Substitutions in a Three-Helix Minibinder Against a UspA Domain

The target is a UspA domain-containing protein from Eggerthellaceae, and the stretch used here may be one domain of a longer protein. UspA domains take their name from the universal stress protein A of bacteria. The binder is a 92-residue minibinder whose contacts come from three helices. Every structure and every outcome described below was computed by a structure prediction model; nothing was measured in an assay, so whether any of these designs really binds is unknown.

Target sequence: MQFKKILVPFDGSEHALSALKVARGLAGDEASAEVHVVTVLLATTLASNYDPSARTLARSPLSLSHFNEYENMVSSVLDNAREDLKRDMGDAFEGASCHLVMEAVVSSSPAAGIVDYVDEHECDLVIMGRRGLGALRGVLGSVSYGVLHAVDIPVLTVK

Starting binder sequence: NEEEEEEEEDEIIRKLAEILISEFYEEQGFDEEELTDENVDELTEKFIEFAKKKIKELFPDISPEDLEELMIKLVAVFMLELRKILKKLKKQ

Here is the predicted structure of the unmutated complex.
């Protein structure tokens, strides 16, 4: 069986780095394959960490303008997350023939973000670490459990 | 286990958001086919007021700080859901 669209959720953990290496070995020399390395950011975490009062004194944090400023900030946060992803991957896919996609997405939960990505991009394999870092980059220990129960495609978990 | 407790709190917040968003859509008579970039702001402003009222009904003794923290998370989820709907409509 040859996989064509592989998703690798990535949070910078050692388990995520191991998953990345497995994806490189499986599909890296297949020019027709796509490997999507994706960081999932949590909407609730981003919203909680955005402090508009430091920028706009006396503003209510529950106003429409606060949330519009939050949305404008999210694009910049996603750009930074993609740059961090490129840095943290290092040279894992150097010389690879496959099509490498590096993305950051926002979701209500880590598992939901993975499931939505699989559906939107018609992925045919997920390669993920069994455990990850805490909430810093999204994918948590129980996340792999949620993914296994929600997707209809193969999931490979890497120690 | 601290990791499990954080995931349980996030799950509770997601379930609360799902309930409130569903009730809000019913109250508004929301039809997702009618969503536009122009009416997103109006719907968001209405949701802010709707959710604030509902949270105070559910938690009458909630502190202002706890209310603010919860509302920020709920509205962020709501805006994410509206943008997903808009994205799907533009692809049709």
């Amino acid at each position: 069986m040859q996989f064509k669209k592989i998703l690798v959720p990535f949070d910078g953990s050692e388990h995520a780095l191991s998953a990345l290496k497995v994806a490189r070995g499986l599909a890296g020399d297949e020019a027709s394959a796509e490997v999507h390395v994706v960081t999932v950011l949590l909407a609730t975490t981003l919203a909680s960490n955005y402090d508009p009062s430091a920028r706009t004194l006396a503003r209510s944090p529950l106003s429409l303008s606060h949330f519009n400023e939050y949305e404008n900030m999210v694009s910049s946060v996603l750009d930074n997350a993609r740059e961090d992803l490129k840095r943290d991957m290092g040279d894992a896919f150097e010389g690879a023939s496959c099509h490498l996609v590096m993305e950051a997405v926002v979701s209500s939960s880590p598992a939901a973000g993975i499931v939505d990505y699989v559906d939107e991009h018609e992925c045919d394999l997920v390669i993920m670490g069994r455990r990850g870092l805490g909430a810093l980059r999204g994918v948590l220990g129980s996340v792999s459990y949620g993914v296994l129960h929600a997707v209809d495609i193969p999931v490979l978990t890497v120690k | 286990n601290e990791e499990e407790e954080e995931e349980e709190e996030d799950e509770i917040i997601r379930k609360l958001a799902e309930i409130l968003i569903s009730e809000f859509y019913e109250e508004q008579g929301f039809d997702e086919e009618e969503l536009t970039d122009e009416n997103v702001d109006e719907l968001t402003e209405k949701f802010i007021e709707f959710a604030k009222k509902k949270i105070k009904e559910l938690f009458p003794d909630i502190s202002p700080e706890d209310l603010e923290e919860l509302m920020i998370k709920l509205v962020a989820v709501f805006m994410l859901e509206l943008r997903k709907i808009l994205k799907k409509l533009k692809k049709q």

The site on the target is built mostly from helices and the loops beside them. Much of it is greasy: A43, L46, A47, L62, L64, F67, M73 and V106, with the aromatic rings of Y50 and Y70 among them. Small polar residues, including T44, S48, S65 and S108, are interspersed. Charge is sparser, with R59 positive and E71, D116 and E120 negative. A binder therefore meets oily surface, hydroxyl groups and a few charges in one footprint.

At the outset the model gave no trustworthy placement of the binder on this site, so contacts could not be read for the earliest sequences. Each step below tested one or more substitutions on the parent sequence, meaning the best design so far. A variant predicted to be better became the new parent; otherwise the parent stayed as it was.

1. The first substitution was A to F at position 76 of the binder, in helix 3. It exchanged a very small side chain for a large aromatic one. What A76 touched could not be said, because the parent had no reliable pose. As far as binding the target goes, A to F at position 76 was predicted to be neutral, and the parent sequence was kept. The variant had no reliable pose either, so the contacts offer no explanation.

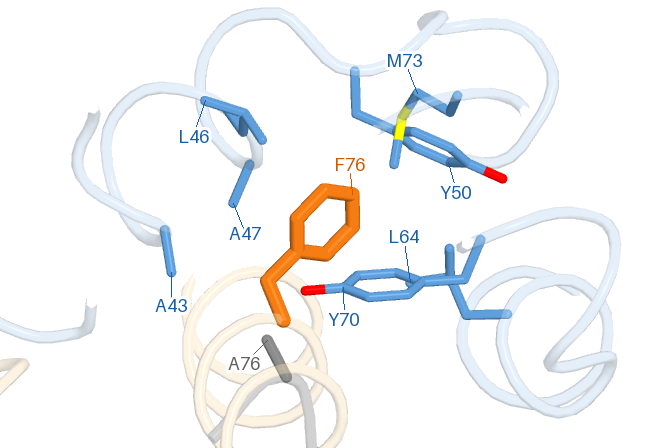
Close-up of A to F at position 76, with the old side chain in gray, the new one in orange and target residues A43, L46, A47, Y50, L64, Y70 and M73 in blue. Here and below, any dashes link polar atoms that lie close in one sampled model; the text goes by what most predictions agree on, which may be fewer bonds.

2. Two substitutions in helix 3 were made together: K to R at position 73, which keeps a positive charge, and V to Q at position 75, which replaces a greasy side chain with a polar one. Neither old residue had contacts that could be trusted. The double variant binds the target worse, probably, according to the model, and it was not carried forward. There was still no dependable pose. Losing a greasy side chain at 75 may have hurt, but the pair was tested only together, so neither change can be blamed.

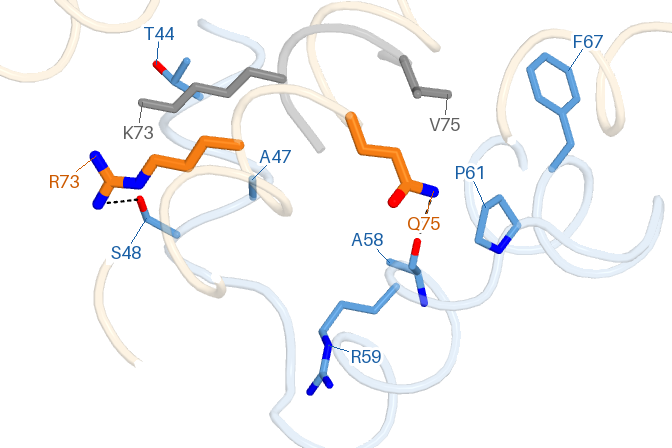
Close-up of K to R at position 73 and V to Q at position 75, with target residues T44, A47, S48, A58, R59, P61 and F67.

3. Position 73 was then changed alone, from K to M. This removed the positive charge while keeping a long, flexible side chain. The contacts of K73 were again unknown. Against the target, the variant was predicted to perform worse than the parent sequence, which stayed in place. With no reliable pose before or after, the contacts cannot show why; the lost charge is one plausible cause.

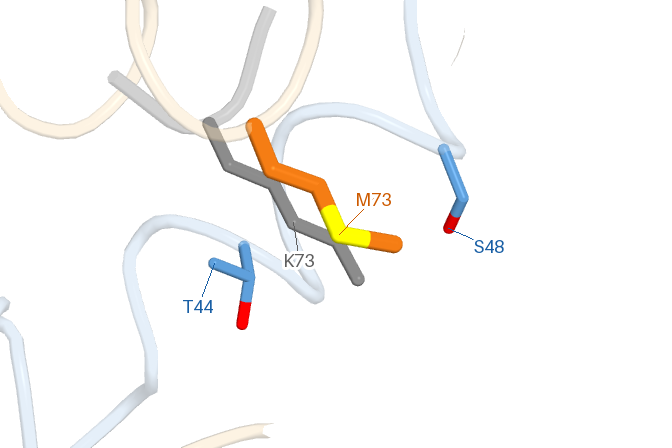
Close-up of K to M at position 73, with target residues T44 and S48.

4. The next substitution was T to I at position 44 of the binder, in helix 2. It replaced a small hydroxyl-bearing side chain with a larger, wholly greasy one. The old residue's contacts were not known. As far as binding the target goes, T to I at position 44 was predicted to be beneficial, and the variant became the parent sequence. A readable contact now appeared, with I44 against the target's F67. Greasy side chain against aromatic ring is a favorable match, which probably contributed.

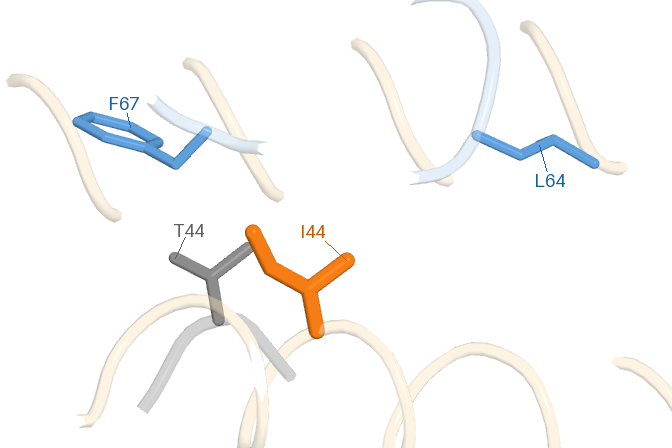
Close-up of T to I at position 44 of the binder, with target residues L64 and F67.

5. Two leucines in helix 3 were replaced together: L to A at position 80 and L to F at position 86. L80 had lain against the target's A43, V106, S107 and S108, while L86 had touched F67. The double variant binds the target better, probably, by the model's estimate, and it became the new parent. A80 gave up those side-chain contacts, but its backbone now hydrogen-bonded to Y70. F86 stayed against F67. In helix 1, R14 exchanged its contact with S108 for a hydrogen bond and packing with T44, and D10 also reached T44. The smaller residue at 80 may have let the helices settle differently, but the two changes were not separated.

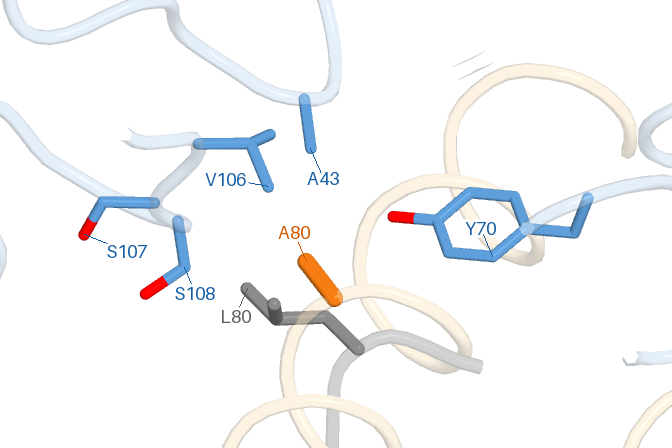
Close-up of L to A at position 80, with target residues A43, Y70, V106, S107 and S108.

6. At position 84, in helix 3, K was changed to I. The lysine had lain beside the target's D116 and formed a salt bridge with it. Against the target, the variant was predicted to perform on par with the parent sequence, so K84 was retained. I84 was left with only a marginal contact to D116, since a greasy side chain cannot pair with an acid. That so little changed suggests this salt bridge added little to predicted binding.

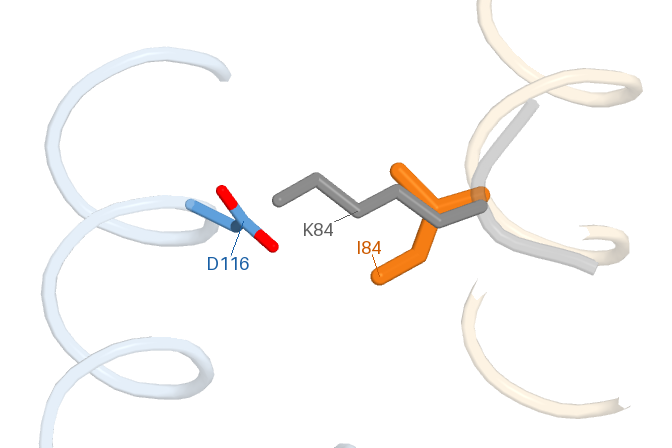
Close-up of K to I at position 84, with target residue D116.

7. A to F at position 76 was tried again, now on a parent carrying I44, A80 and F86. In that parent, A76 touched only A43 of the target. As far as binding the target goes, A to F at position 76 was this time predicted to be beneficial, and it was carried forward. F76 met A43, L46, A47, Y50, Y70 and M73, even as E68 and M71 of the binder lost contacts with L57. A large aromatic side chain probably suits this greasy, tyrosine-lined patch far better than a methyl group does. The same substitution had been neutral in step 1, so its value appears to depend on the rest of the sequence.

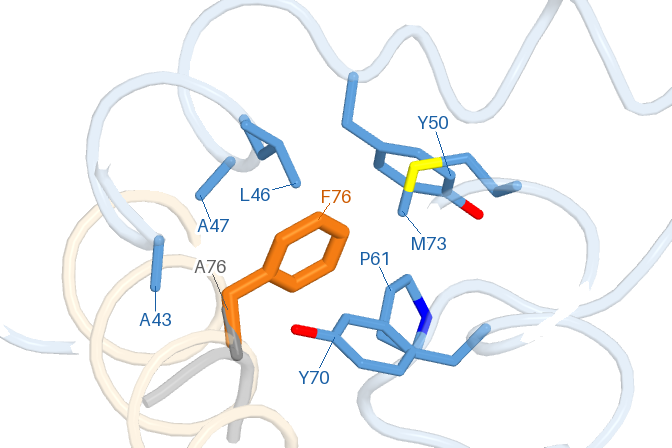
Close-up of A to F at position 76 in the later parent sequence, with target residues A43, L46, A47, Y50, P61, Y70 and M73.

8. Still in helix 3, M was changed to E at position 71. The methionine had rested against the target's L62. The variant binds the target about equally, probably, in the model's ranking, and M71 was kept. E71 of the binder formed a salt bridge with the target's R59, while the contact between I48 and L62 and the backbone hydrogen bond from A80 to Y70 disappeared. A gained charge pair may simply have offset the lost greasy contacts.

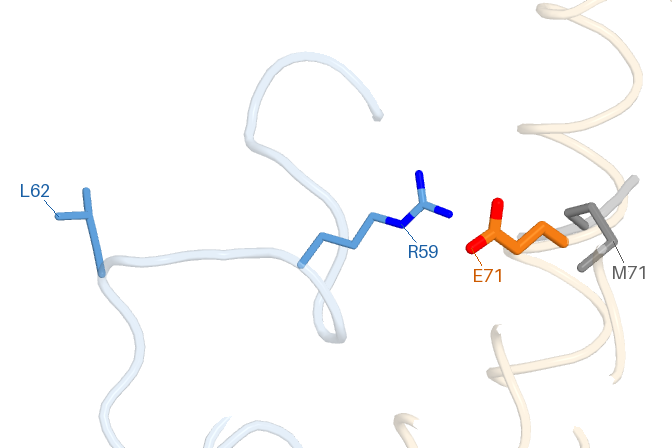
Close-up of M to E at position 71 of the binder, with target residues R59 and L62.

9. In helix 1, E was changed to D at position 6, keeping the negative charge but shortening the side chain. E6 had only a marginal contact with the target's S48. Against the target, the variant was predicted to perform on par with the parent sequence, which was retained. D6 had no lasting contact with the target, probably because it is shorter. With so little contact to lose, a small effect is unsurprising.

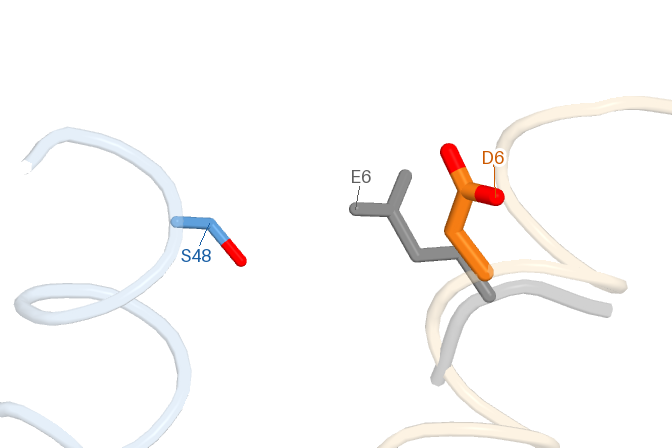
Close-up of E to D at position 6, with target residue S48.

10. Three substitutions were combined: E to D at position 11 in helix 1, D to W at position 41 in helix 2, and K to E at position 84 in helix 3. E11 had barely met S142. The side chain of D41 had hydrogen-bonded to the backbone of F67, and K84 had formed its salt bridge with D116. As far as binding the target goes, the combination was predicted to be strongly detrimental, far below the parent sequence, and it was dropped. D11 made no lasting contact, W41 lay against L64 instead of keeping the hydrogen bond, and E84 sat near the like-charged D116 and E120. Repulsion there is a likely contributor, since the neutral isoleucine of step 6 had been tolerated, but the lost hydrogen bond at 41 could matter as much.

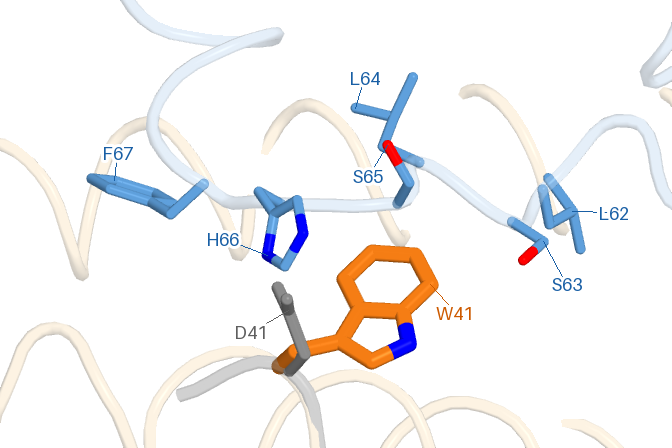
Close-up of D to W at position 41, with target residues L62, S63, L64, S65, H66 and F67.

11. V was changed to I at position 77 in helix 3, a modest enlargement of a greasy side chain. V77 had touched the target's S108. The variant binds the target about equally, probably, as the model sees it, and V77 stayed. I77 lay against T44 instead, and R14 gained a contact with S109. The two side chains are so alike in character that a similar result is reasonable.

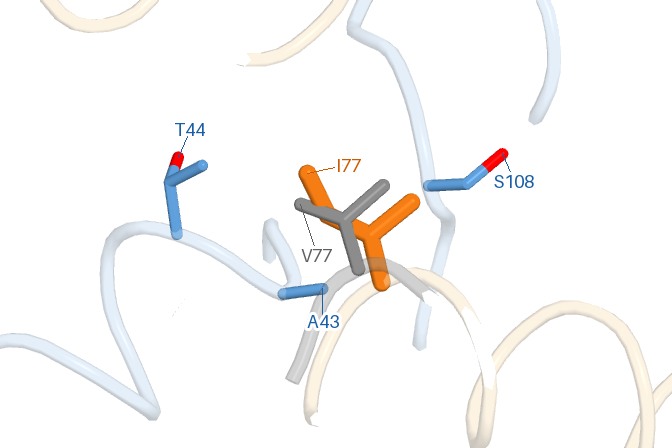
Close-up of V to I at position 77, with target residues A43, T44 and S108.

12. At position 72 in helix 3, I was changed to F. The isoleucine had made only glancing contact with the target's A47, Y50 and L62. Against the target, the variant was predicted to perform better than the parent sequence, and it took that place. F72 settled firmly against A47, Y50, R55 and T56. Elsewhere, D41, I44 and E45 of the binder all engaged H66, while F76 lost its contact with A43. The larger aromatic surface probably filled space that isoleucine had only skirted.

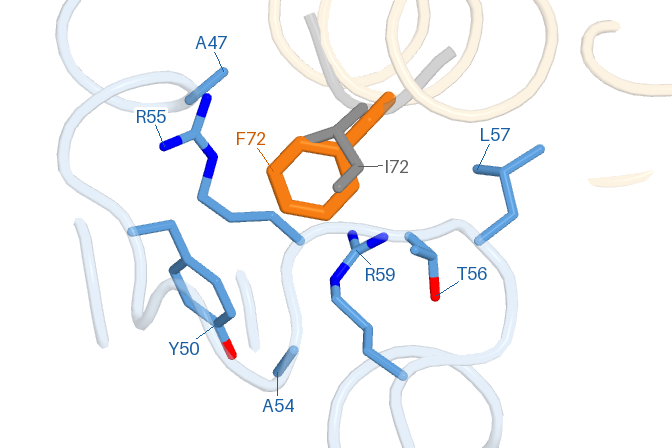
Close-up of I to F at position 72, with target residues A47, Y50, A54, R55, T56, L57 and R59.

13. In helix 1, E was changed to A at position 7, removing both the charge and most of the side chain. E7 had lain against the target's L136. As far as binding the target goes, E to A at position 7 was predicted to be detrimental, and it was not carried forward. A7 had no lasting contact with the target, and nearby E6 lost a hydrogen bond to S48. Alanine is probably too short to replace the contact that glutamate made.

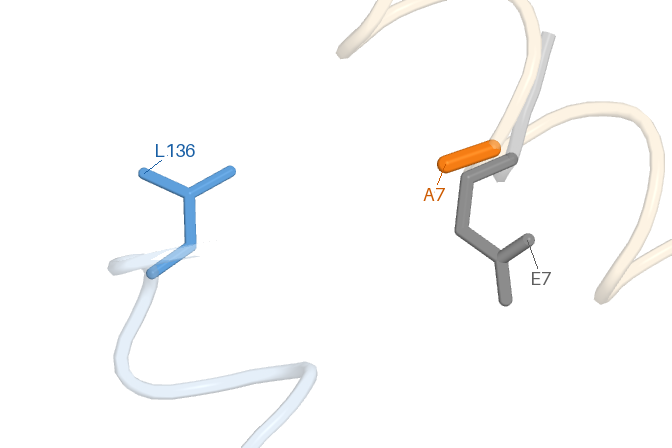
Close-up of E to A at position 7, with target residue L136.

14. E was changed to Q at position 68 in helix 3, which keeps the size nearly the same but removes the charge. The side chain of E68 had hydrogen-bonded to the backbone of the target's L57. The variant binds the target worse, probably, on the model's evidence, and E68 was kept. Q68 rested against P61 instead, and the contacts of I44 and E45 with H66 were lost. The missing charge may be responsible, although the contacts do not settle it.

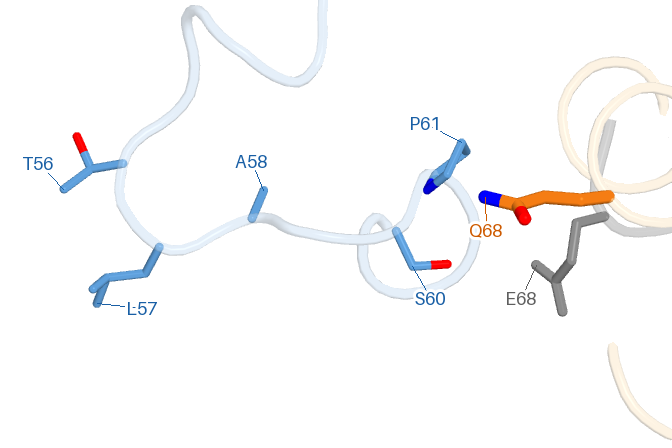
Close-up of E to Q at position 68, with target residues T56, L57, A58, S60 and P61.

15. Three substitutions were made together: D to N at position 10 in helix 1, and M to G at position 79 and L to M at position 82 in helix 3. D10 had touched T44, M79 had lain against H66 and Y70, and L82 had met F67. Against the target, the triple variant was predicted to perform better than the parent sequence, and it was carried forward. N10 kept T44 and added a hydrogen bond to S48, G79 retained only faint contact with F67 and Y70, and M82 stayed on F67. The new polar contact may have helped, but the three changes were never tested apart.

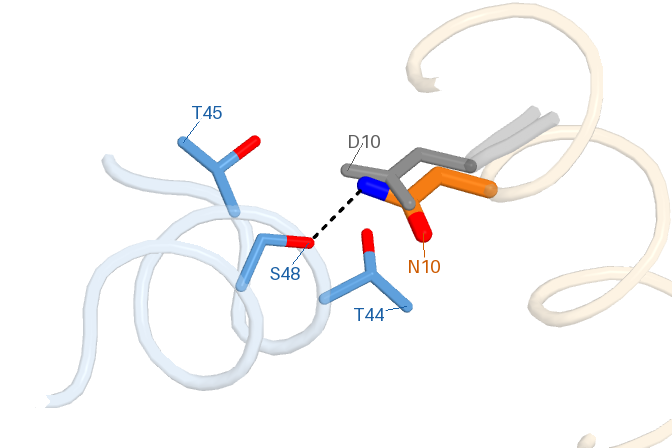
Close-up of D to N at position 10, with target residues T44, T45 and S48.

The variant from step 15 was the best design overall. It was predicted to be far better than the starting sequence, and its modelled interface was a confident one.

Final binder sequence: NEEEEEEEENEIIRKLAEILISEFYEEQGFDEEELTDENVDELIEKFIEFAKKKIKELFPDISPEDLEELMFKLVFVFGAEMRKIFKKLKKQ

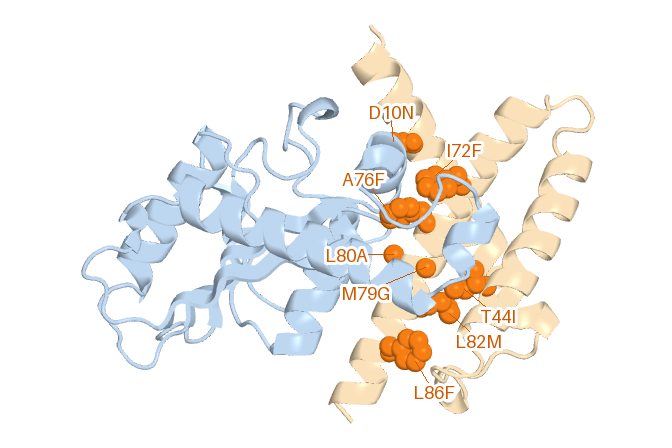
The whole final complex, with the target in pale blue, the binder in pale orange and the side chains that differ from the start shown as orange spheres.

What this target wants from a binder, as far as the predictions show, is first a greasy, partly aromatic face on helix 3. They favor phenylalanine at 76, against A43, L46, A47, L64, Y70 and M73, and phenylalanine at 72, against A47, Y50, P61 and L64. The benefit at 76 appeared only after other positions had changed, so a neutral result in a weak parent sequence need not be final. The target's F67 favors greasy neighbors: isoleucine at 44 was supported on its own, while phenylalanine at 86 and methionine at 82 came in with other changes and are less certain.

Around that core, the predictions favor polar side chains facing T44 and S48. R14, N10, E6 and K73 fill this role in the final model, though asparagine at 10 was never isolated. Lysine looks worth keeping at 73, since methionine was predicted to be worse; arginine there was tested only alongside another change. Glutamate was favored over alanine at 7 and over glutamine at 68.

Some positions appear forgiving: 71 accepted methionine or glutamate, 77 valine or isoleucine, and 6 glutamate or aspartate. Position 84 tolerated isoleucine in place of lysine, but an acid facing D116 and E120 is best avoided on charge grounds. Tryptophan at 41 is also a doubtful choice, because it removes the hydrogen bond to the backbone of F67. Both cautions rest on one combined failure, so neither is proven separately. The small residues at 80 and 79 also arrived in groups, and they are better read as compatible with a good predicted interface than as causes of it.